An arginine lies on a strand of our target, a 2Fe-2S ferredoxin-type domain-containing protein from Chlamydiota, with a leucine and a cysteine nearby and acidic residues on an adjoining loop. Let's see what a nanobody makes of this mixed surface.

Target: MVKIKFHQAQKELNVSSGSEFLDIPGLPIQFGCKHGTCGTCSIRILCGMENLTKISPREGQTLKQKDLDPTHRLACQCAINGPVEIF

Starting nanobody: QVQLVETGGGLVQAGGSLRLSCAASGSTSSVLAYGWFRQAPGKEREFVATIFVSDGATYYADSVKGRFTISRDNGKNMVYLQMHSLKPEDTAIYYCAASTISYSEGHTYKRYWGQGTQVTVSS

A model of the two together, with the target as the first chain:
Amino acid sequence: MVKIKFHQAQKELNVSSGSEFLDIPGLPIQFGCKHGTCGTCSIRILCGMENLTKISPREGQTLKQKDLDPTHRLACQCAINGPVEIF
Amino acid sequence: QVQLVETGGGLVQAGGSLRLSCAASGSTSSVLAYGWFRQAPGKEREFVATIFVSDGATYYADSVKGRFTISRDNGKNMVYLQMHSLKPEDTAIYYCAASTISYSEGHTYKRYWGQGTQVTVSS
């Protein structure tokens, strides 16, 4: 089990390692296209970025187009493999 | 590689103030964020504060909001944690951390830690 903590929403969950954010019920995240193109699911990682799946060229391009630096991820493109804290 | 060295820890009475410093060296141009974490005896290491390099935005754990301030001196690669209104529950080893990205390794994220500095708050 790995911990996800949302500081703004003040929510904490424990999930199985390898869980995709799209498959975790009850996350305080709005999802849009779910294909990494619209940017609706953007989140800013306070710590534990190394515990998320690697950023793909598509995700990186979308973040750049939305003026979001590499401290942000698109949650719909992420799986969690260790503790992560999110704003 | 990034090296981090914390200083400024010590013994302080409750209600007191202390300023921690972190000197960063090495490949600091790759750093996205600096942070402070702490670990009390028998507890897991917990987040205290972070500062993002790109926009200077700061974030704090709820337990320290209004009492602690993270800041940077960009010209000197120094990160600070100013602590006020210290409580016995703030007693911990405080660690400086740096989060980096390497584009040459397929957008690999890494975290570096200092060795820590002890803060002890007596009642």

All structures and binding outcomes here are computational predictions, not measurements, and only experiments could confirm them. Numbering runs sequentially along each chain, not by an antibody scheme, which makes that arginine the target's R44. Our replacements are all in the nanobody, and each variant is compared with its parent, the best design so far.

## R111T

We begin in CDR3 with R111T, and the modelled interface improves. The arginine rests against the target's C47, whereas threonine hydrogen-bonds to E50 on a target helix. A compact polar side chain seems to suit this spot. This variant becomes the parent.

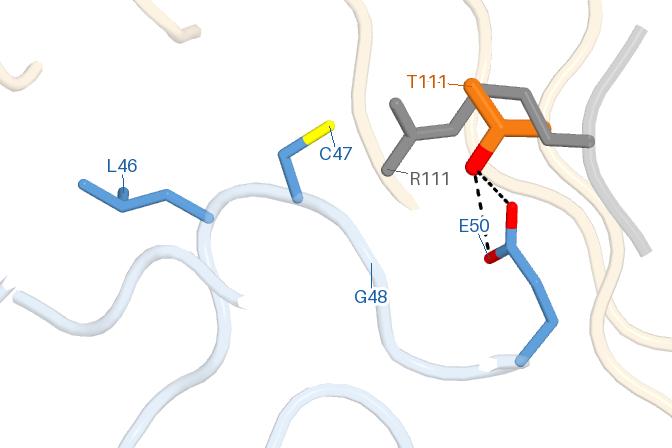
R111T beside the target's C47 and E50, with the old side chain gray, the new one orange and target residues blue. Only one of the repeated predictions is pictured each time, with dashes for its possible hydrogen bonds; only those that persist from model to model count as bonds in the text.

## F52I

With F52I, in CDR2, the design ranks lower. Phenylalanine lies across the target's R44, L46 and T71; isoleucine no longer reaches L46. The nanobody's Y59 picks up contacts with R44, but these apparently cannot make up for the broad ring. We keep F52.

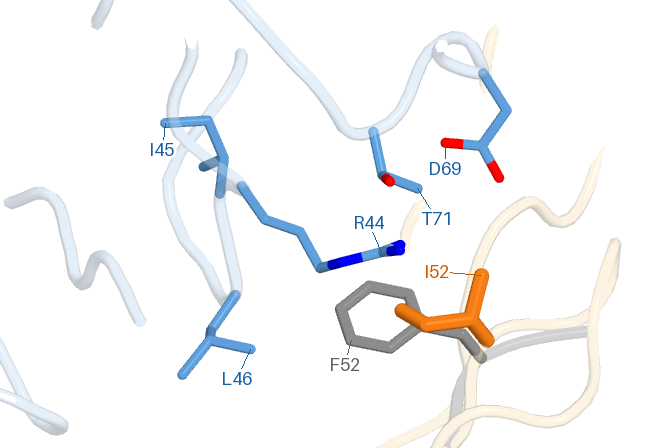
F52I with the target's R44, L46 and T71.

## A57T

A57T, also in CDR2, leaves the ranking essentially unchanged. Both side chains only graze the target's R44, so the added hydroxyl seems to have little to do. The parent stays.

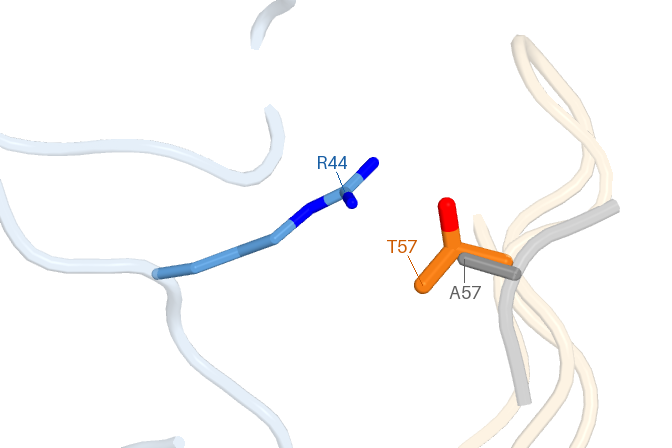
A57T near the target's R44.

## S54R and I101V

Pair S54R in CDR2 with I101V in CDR3, and predicted binding holds level. Arginine trades serine's hydrogen bond to the target's D69 for packing against it, while the shorter valine loses touch with P70. The effects may be small or may cancel, and neither replacement is kept.

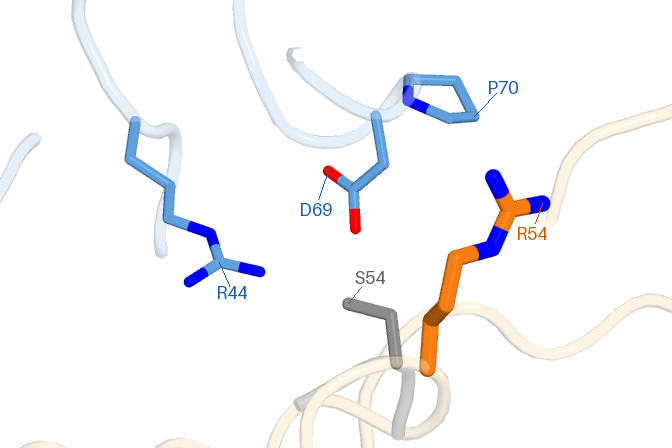
S54R with the target's R44, D69 and P70.

## D55S

After D55S, in CDR2, the modelled interface deteriorates sharply. Aspartate forms a salt bridge with the target's R44; with serine, the complex cannot be placed reliably at all. As this is the only change, we can infer that the charge pair helps anchor the nanobody. D55 stays.

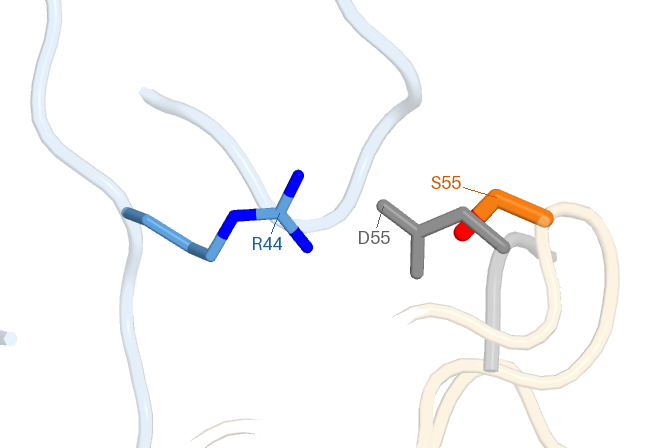
D55S opposite the target's R44.

## S54D and Y109F

The variant combining S54D with Y109F, in CDR3, is predicted to bind more weakly. Aspartate puts a negative charge beside the target's D69, where serine offers a hydrogen bond. Phenylalanine preserves tyrosine's packing on M49, E50, I55 and P70, but lacks the hydroxyl that bonds to the P70 backbone. Either could be responsible, and both are dropped.

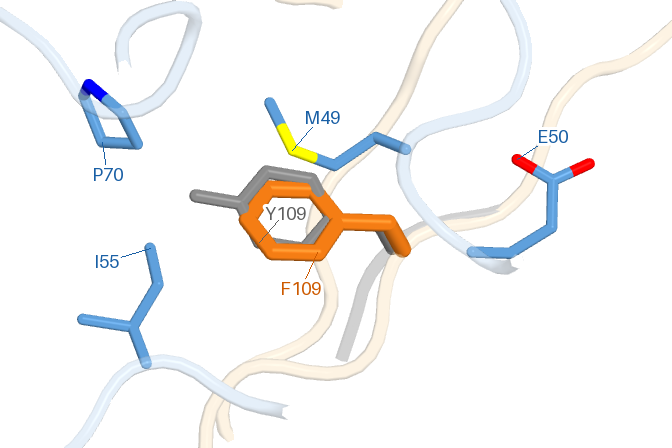
Y109F among the target's M49, E50, I55 and P70.

## S54T and Y109H

At the same positions, S54T with Y109H ranks about level with the parent. Threonine hydrogen-bonds to the target's R44 as well as D69. Histidine retains M49 and E50 but gives up I55 and P70, backbone bond included. So that bond is dispensable here, perhaps because threonine compensates. The parent is unchanged.

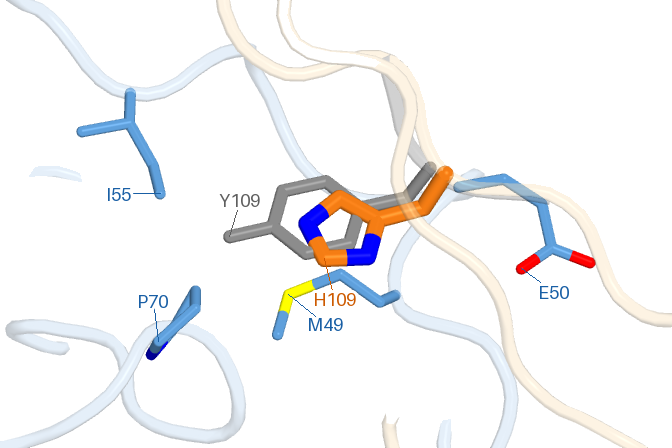
Y109H with the target's M49, E50, I55 and P70.

## F52Q and T111K

F52Q together with T111K ranks far lower. These replacements remove the ring covering the target's R44, L46 and T71, and the threonine bonded to E50. No dependable binding geometry emerges, so we cannot inspect the new contacts or divide the blame. We keep neither.

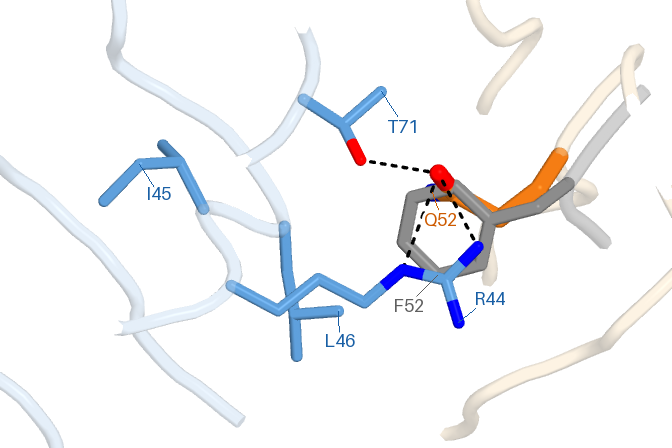
F52Q near the target's R44, L46 and T71.

## Y59I and Y109W

When Y59I in CDR2 joins Y109W, predicted binding is much weaker. In the parent, Y59 lies against the target's L46 and F87, and Y109 sits between M49 and P70. The variant's placement is uncertain. Isoleucine may cover too little, or tryptophan may be too bulky; both tyrosines stay.

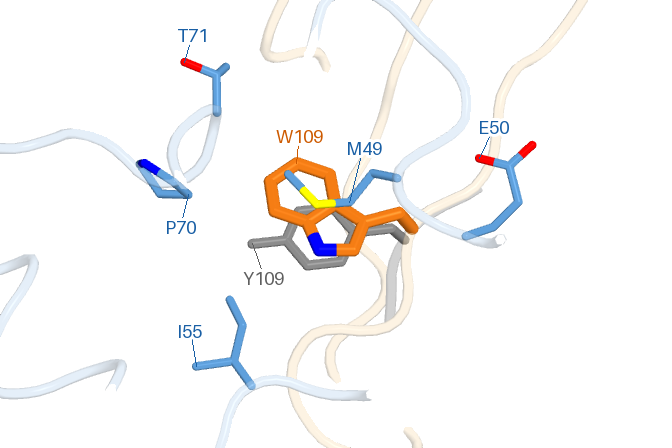
Y109W amid the target's M49, E50, I55, P70 and T71.

## L32F and Y109L

With L32F in CDR1 and Y109L, the modelled interface deteriorates badly. Both original residues touch the target's P70, and L32 also meets T71. The new pair yields no trustworthy arrangement, possibly because it reshapes the fit around that loop from both sides. We set it aside.

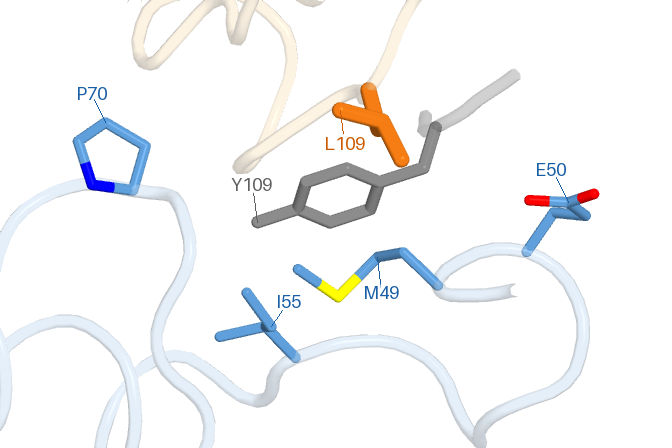
Y109L with the target's M49, E50, I55 and P70.

## S54R and T111Q

Combining S54R with T111Q makes no real difference to the ranking. Arginine now forms a salt bridge with the target's D67, while glutamine loses threonine's hydrogen bond and merely brushes C47, G48 and E50. A gain may be offsetting a loss. The parent stands.

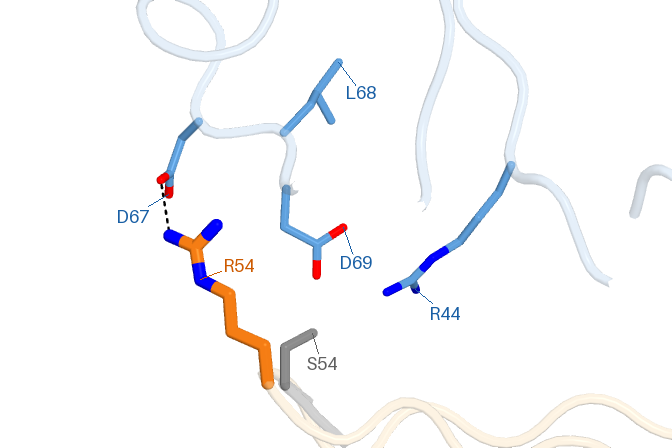
S54R beside the target's D67, L68 and D69.

## D55E

D55E is predicted to bind about as tightly as the parent. Glutamate preserves the salt bridge to the target's R44, although it comes near the similarly charged D69. Compare this with serine: charge appears to matter more than length. We stay with aspartate.

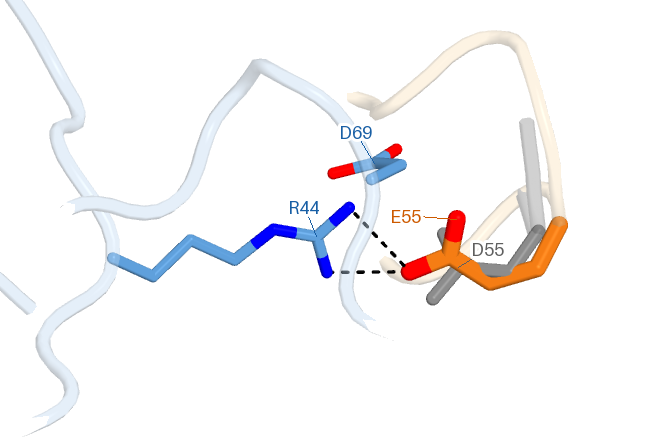
D55E with the target's R44 and D69.

## A33Q and H107G

Now take A33Q in CDR1 and H107G in CDR3: the modelled interface improves. Neither old residue holds a steady contact in the parent. Glutamine reaches the backbone of the target's L46, and glycine bonds backbone to backbone with I55, perhaps helped by its flexibility. The nanobody's D62 loses its hydrogen bond to the target's Q10. We cannot separate the contributions, and both replacements enter the parent.

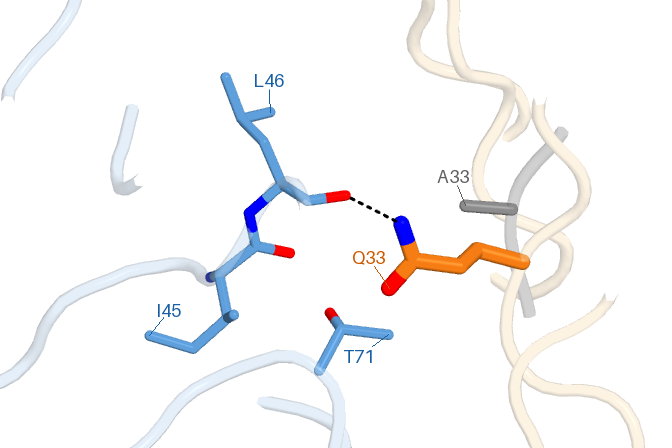
A33Q near the target's I45, L46 and T71.

## S54D

On its own, S54D leaves the ranking much as it was. The hydrogen bond to the target's D69 again gives way to neighbouring like charges, while the nanobody's D62 regains Q10. This tolerance points toward Y109F as the cost in the earlier pair, though the parent has since changed. Serine remains.

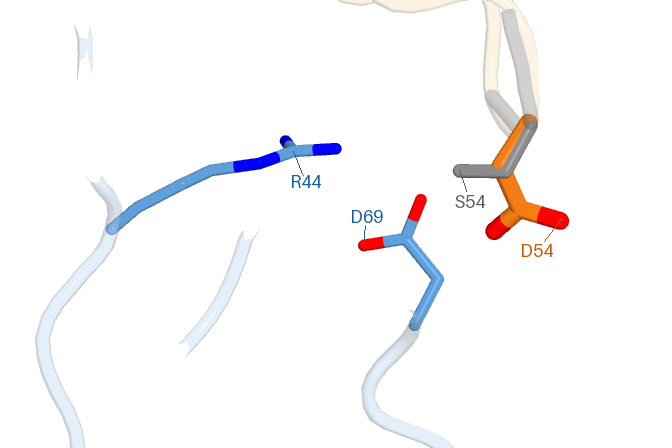
S54D beside the target's R44 and D69.

## S54R and S99T

S54R with S99T, in CDR3, is predicted to bind much more tightly. Arginine exchanges the hydrogen bond to the target's D69 for a salt bridge with D67, still leaning on D69. Threonine just reaches M49, where serine has no steady contact, and the nanobody's Q33 adds a bond to the target's I45 backbone. Arginine seems to suit this acidic loop, but its earlier pairings are neutral, so the credit belongs to the combination. This is our new parent.

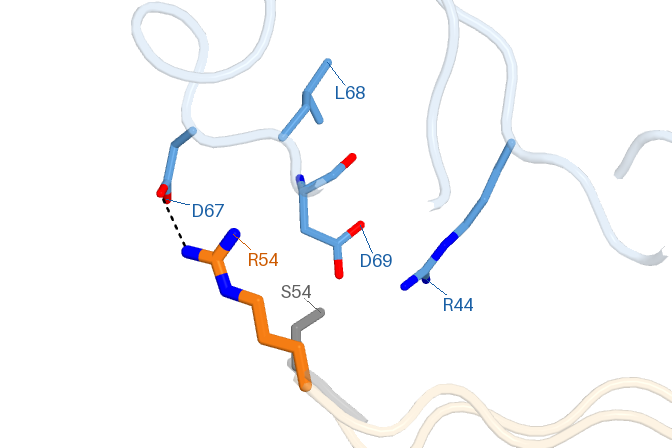
S54R with the target's R44, D67, L68 and D69.

## T108P

T108P, in CDR3, ranks far lower. Threonine only skims the target's K54, and proline holds no steady contact, but look at the neighbours: G107 loses its backbone bond to the target's I55, and Y109 its packing on P70. Proline's rigid backbone probably distorts the loop. We keep threonine.

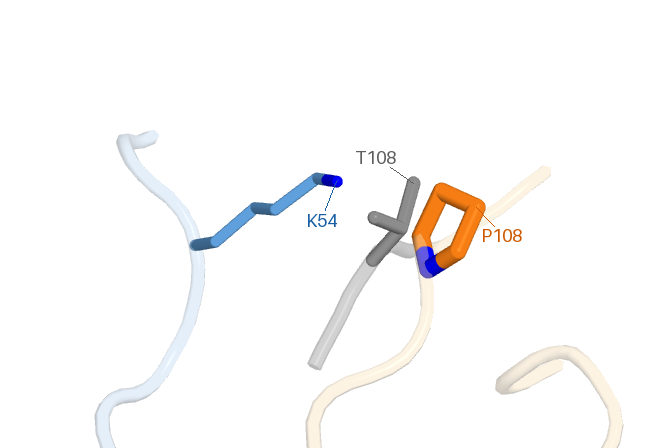
T108P near the target's K54.

## F52S and A57P

With F52S and A57P, the modelled interface deteriorates severely. Serine bonds to the target's D69 but abandons the ring's packing on R44, L46 and T71. Proline makes no lasting contact, and the salt bridge from the nanobody's D55 to R44 disappears. Lost coverage and a stiffened CDR2 could both contribute. Neither replacement is kept.

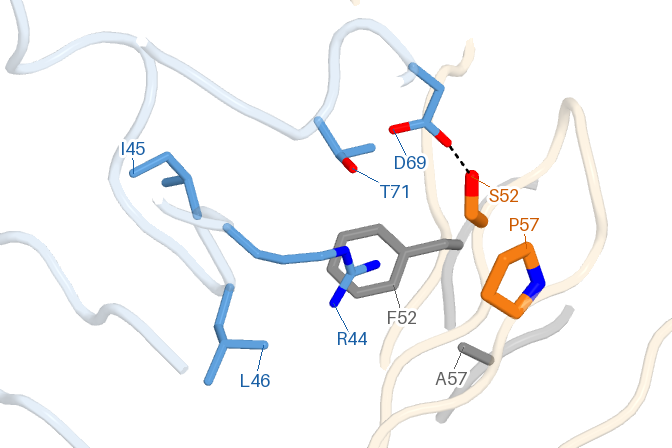
F52S and A57P with the target's R44, L46, D69 and T71.

## T99L and T108N

For T99L with T108N, predicted binding is about unchanged. Leucine packs properly on the target's M49, and asparagine hydrogen-bonds to K54. Meanwhile, the nanobody's Q33 and G107 lose their bonds to the backbones of I45 and I55, respectively. The gains seem to be paid for elsewhere, and the parent stays.

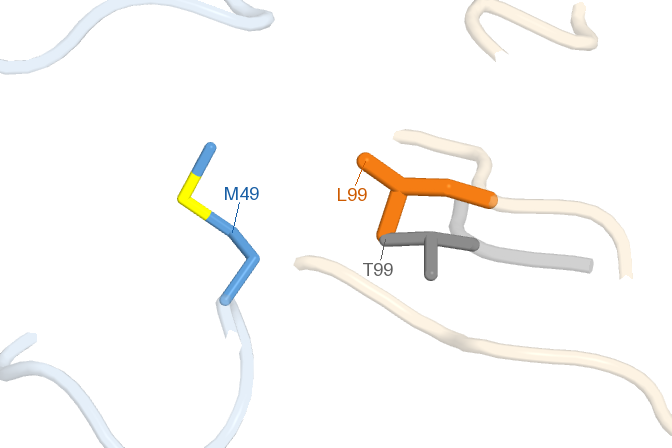
T99L against the target's M49.

## T50L and T111R

T50L in CDR2, combined with T111R, ranks lower. Leucine, like threonine, rests on the target's L46. Arginine packs against E50 in place of threonine's hydrogen bond, and the nanobody's Q33 loses its bond to I45. The result agrees with our first variant, though T50L may share the cost. Both are dropped.

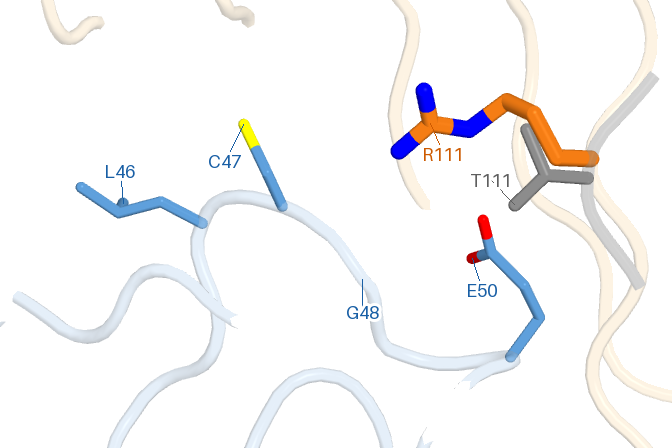
T111R with the target's L46, C47, G48 and E50.

## What this target wants

The best design carries A33Q, S54R, S99T, H107G and R111T. It ranks far higher than the start, with a confidently modelled interface.

Final nanobody: QVQLVETGGGLVQAGGSLRLSCAASGSTSSVLQYGWFRQAPGKEREFVATIFVRDGATYYADSVKGRFTISRDNGKNMVYLQMHSLKPEDTAIYYCAATTISYSEGGTYKTYWGQGTQVTVSS

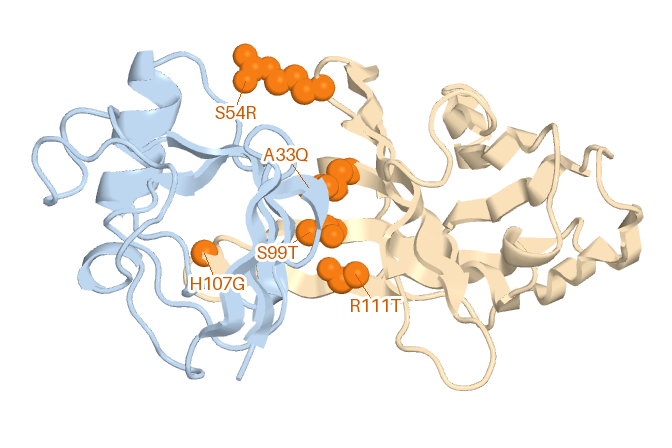
The whole final complex, with the target pale blue, the nanobody pale orange and side chains that differ from the start as orange spheres.

The predictions favor an acidic residue at nanobody position 55, aspartate or glutamate, facing the target's R44, and a broad ring at 52 spanning R44, L46 and T71. Around these, the nanobody's F37, F47, T50 and Y59 cover the target's L46 and C47 patch, while L32 and Y109 meet P70. Tyrosine is the safest choice at 109, with histidine tolerated in one pairing.

They also favor a small polar threonine at 111 for the target's E50, and two pairs: Q33 with G107, which bond to the target's backbone, and R54 with T99, which face D67 and M49. Position 54 otherwise tolerates a range of side chains.

What they disfavor is losing the charge at 55, giving up the ring at 52, putting proline at 108 and, less sharply, returning to arginine at 111.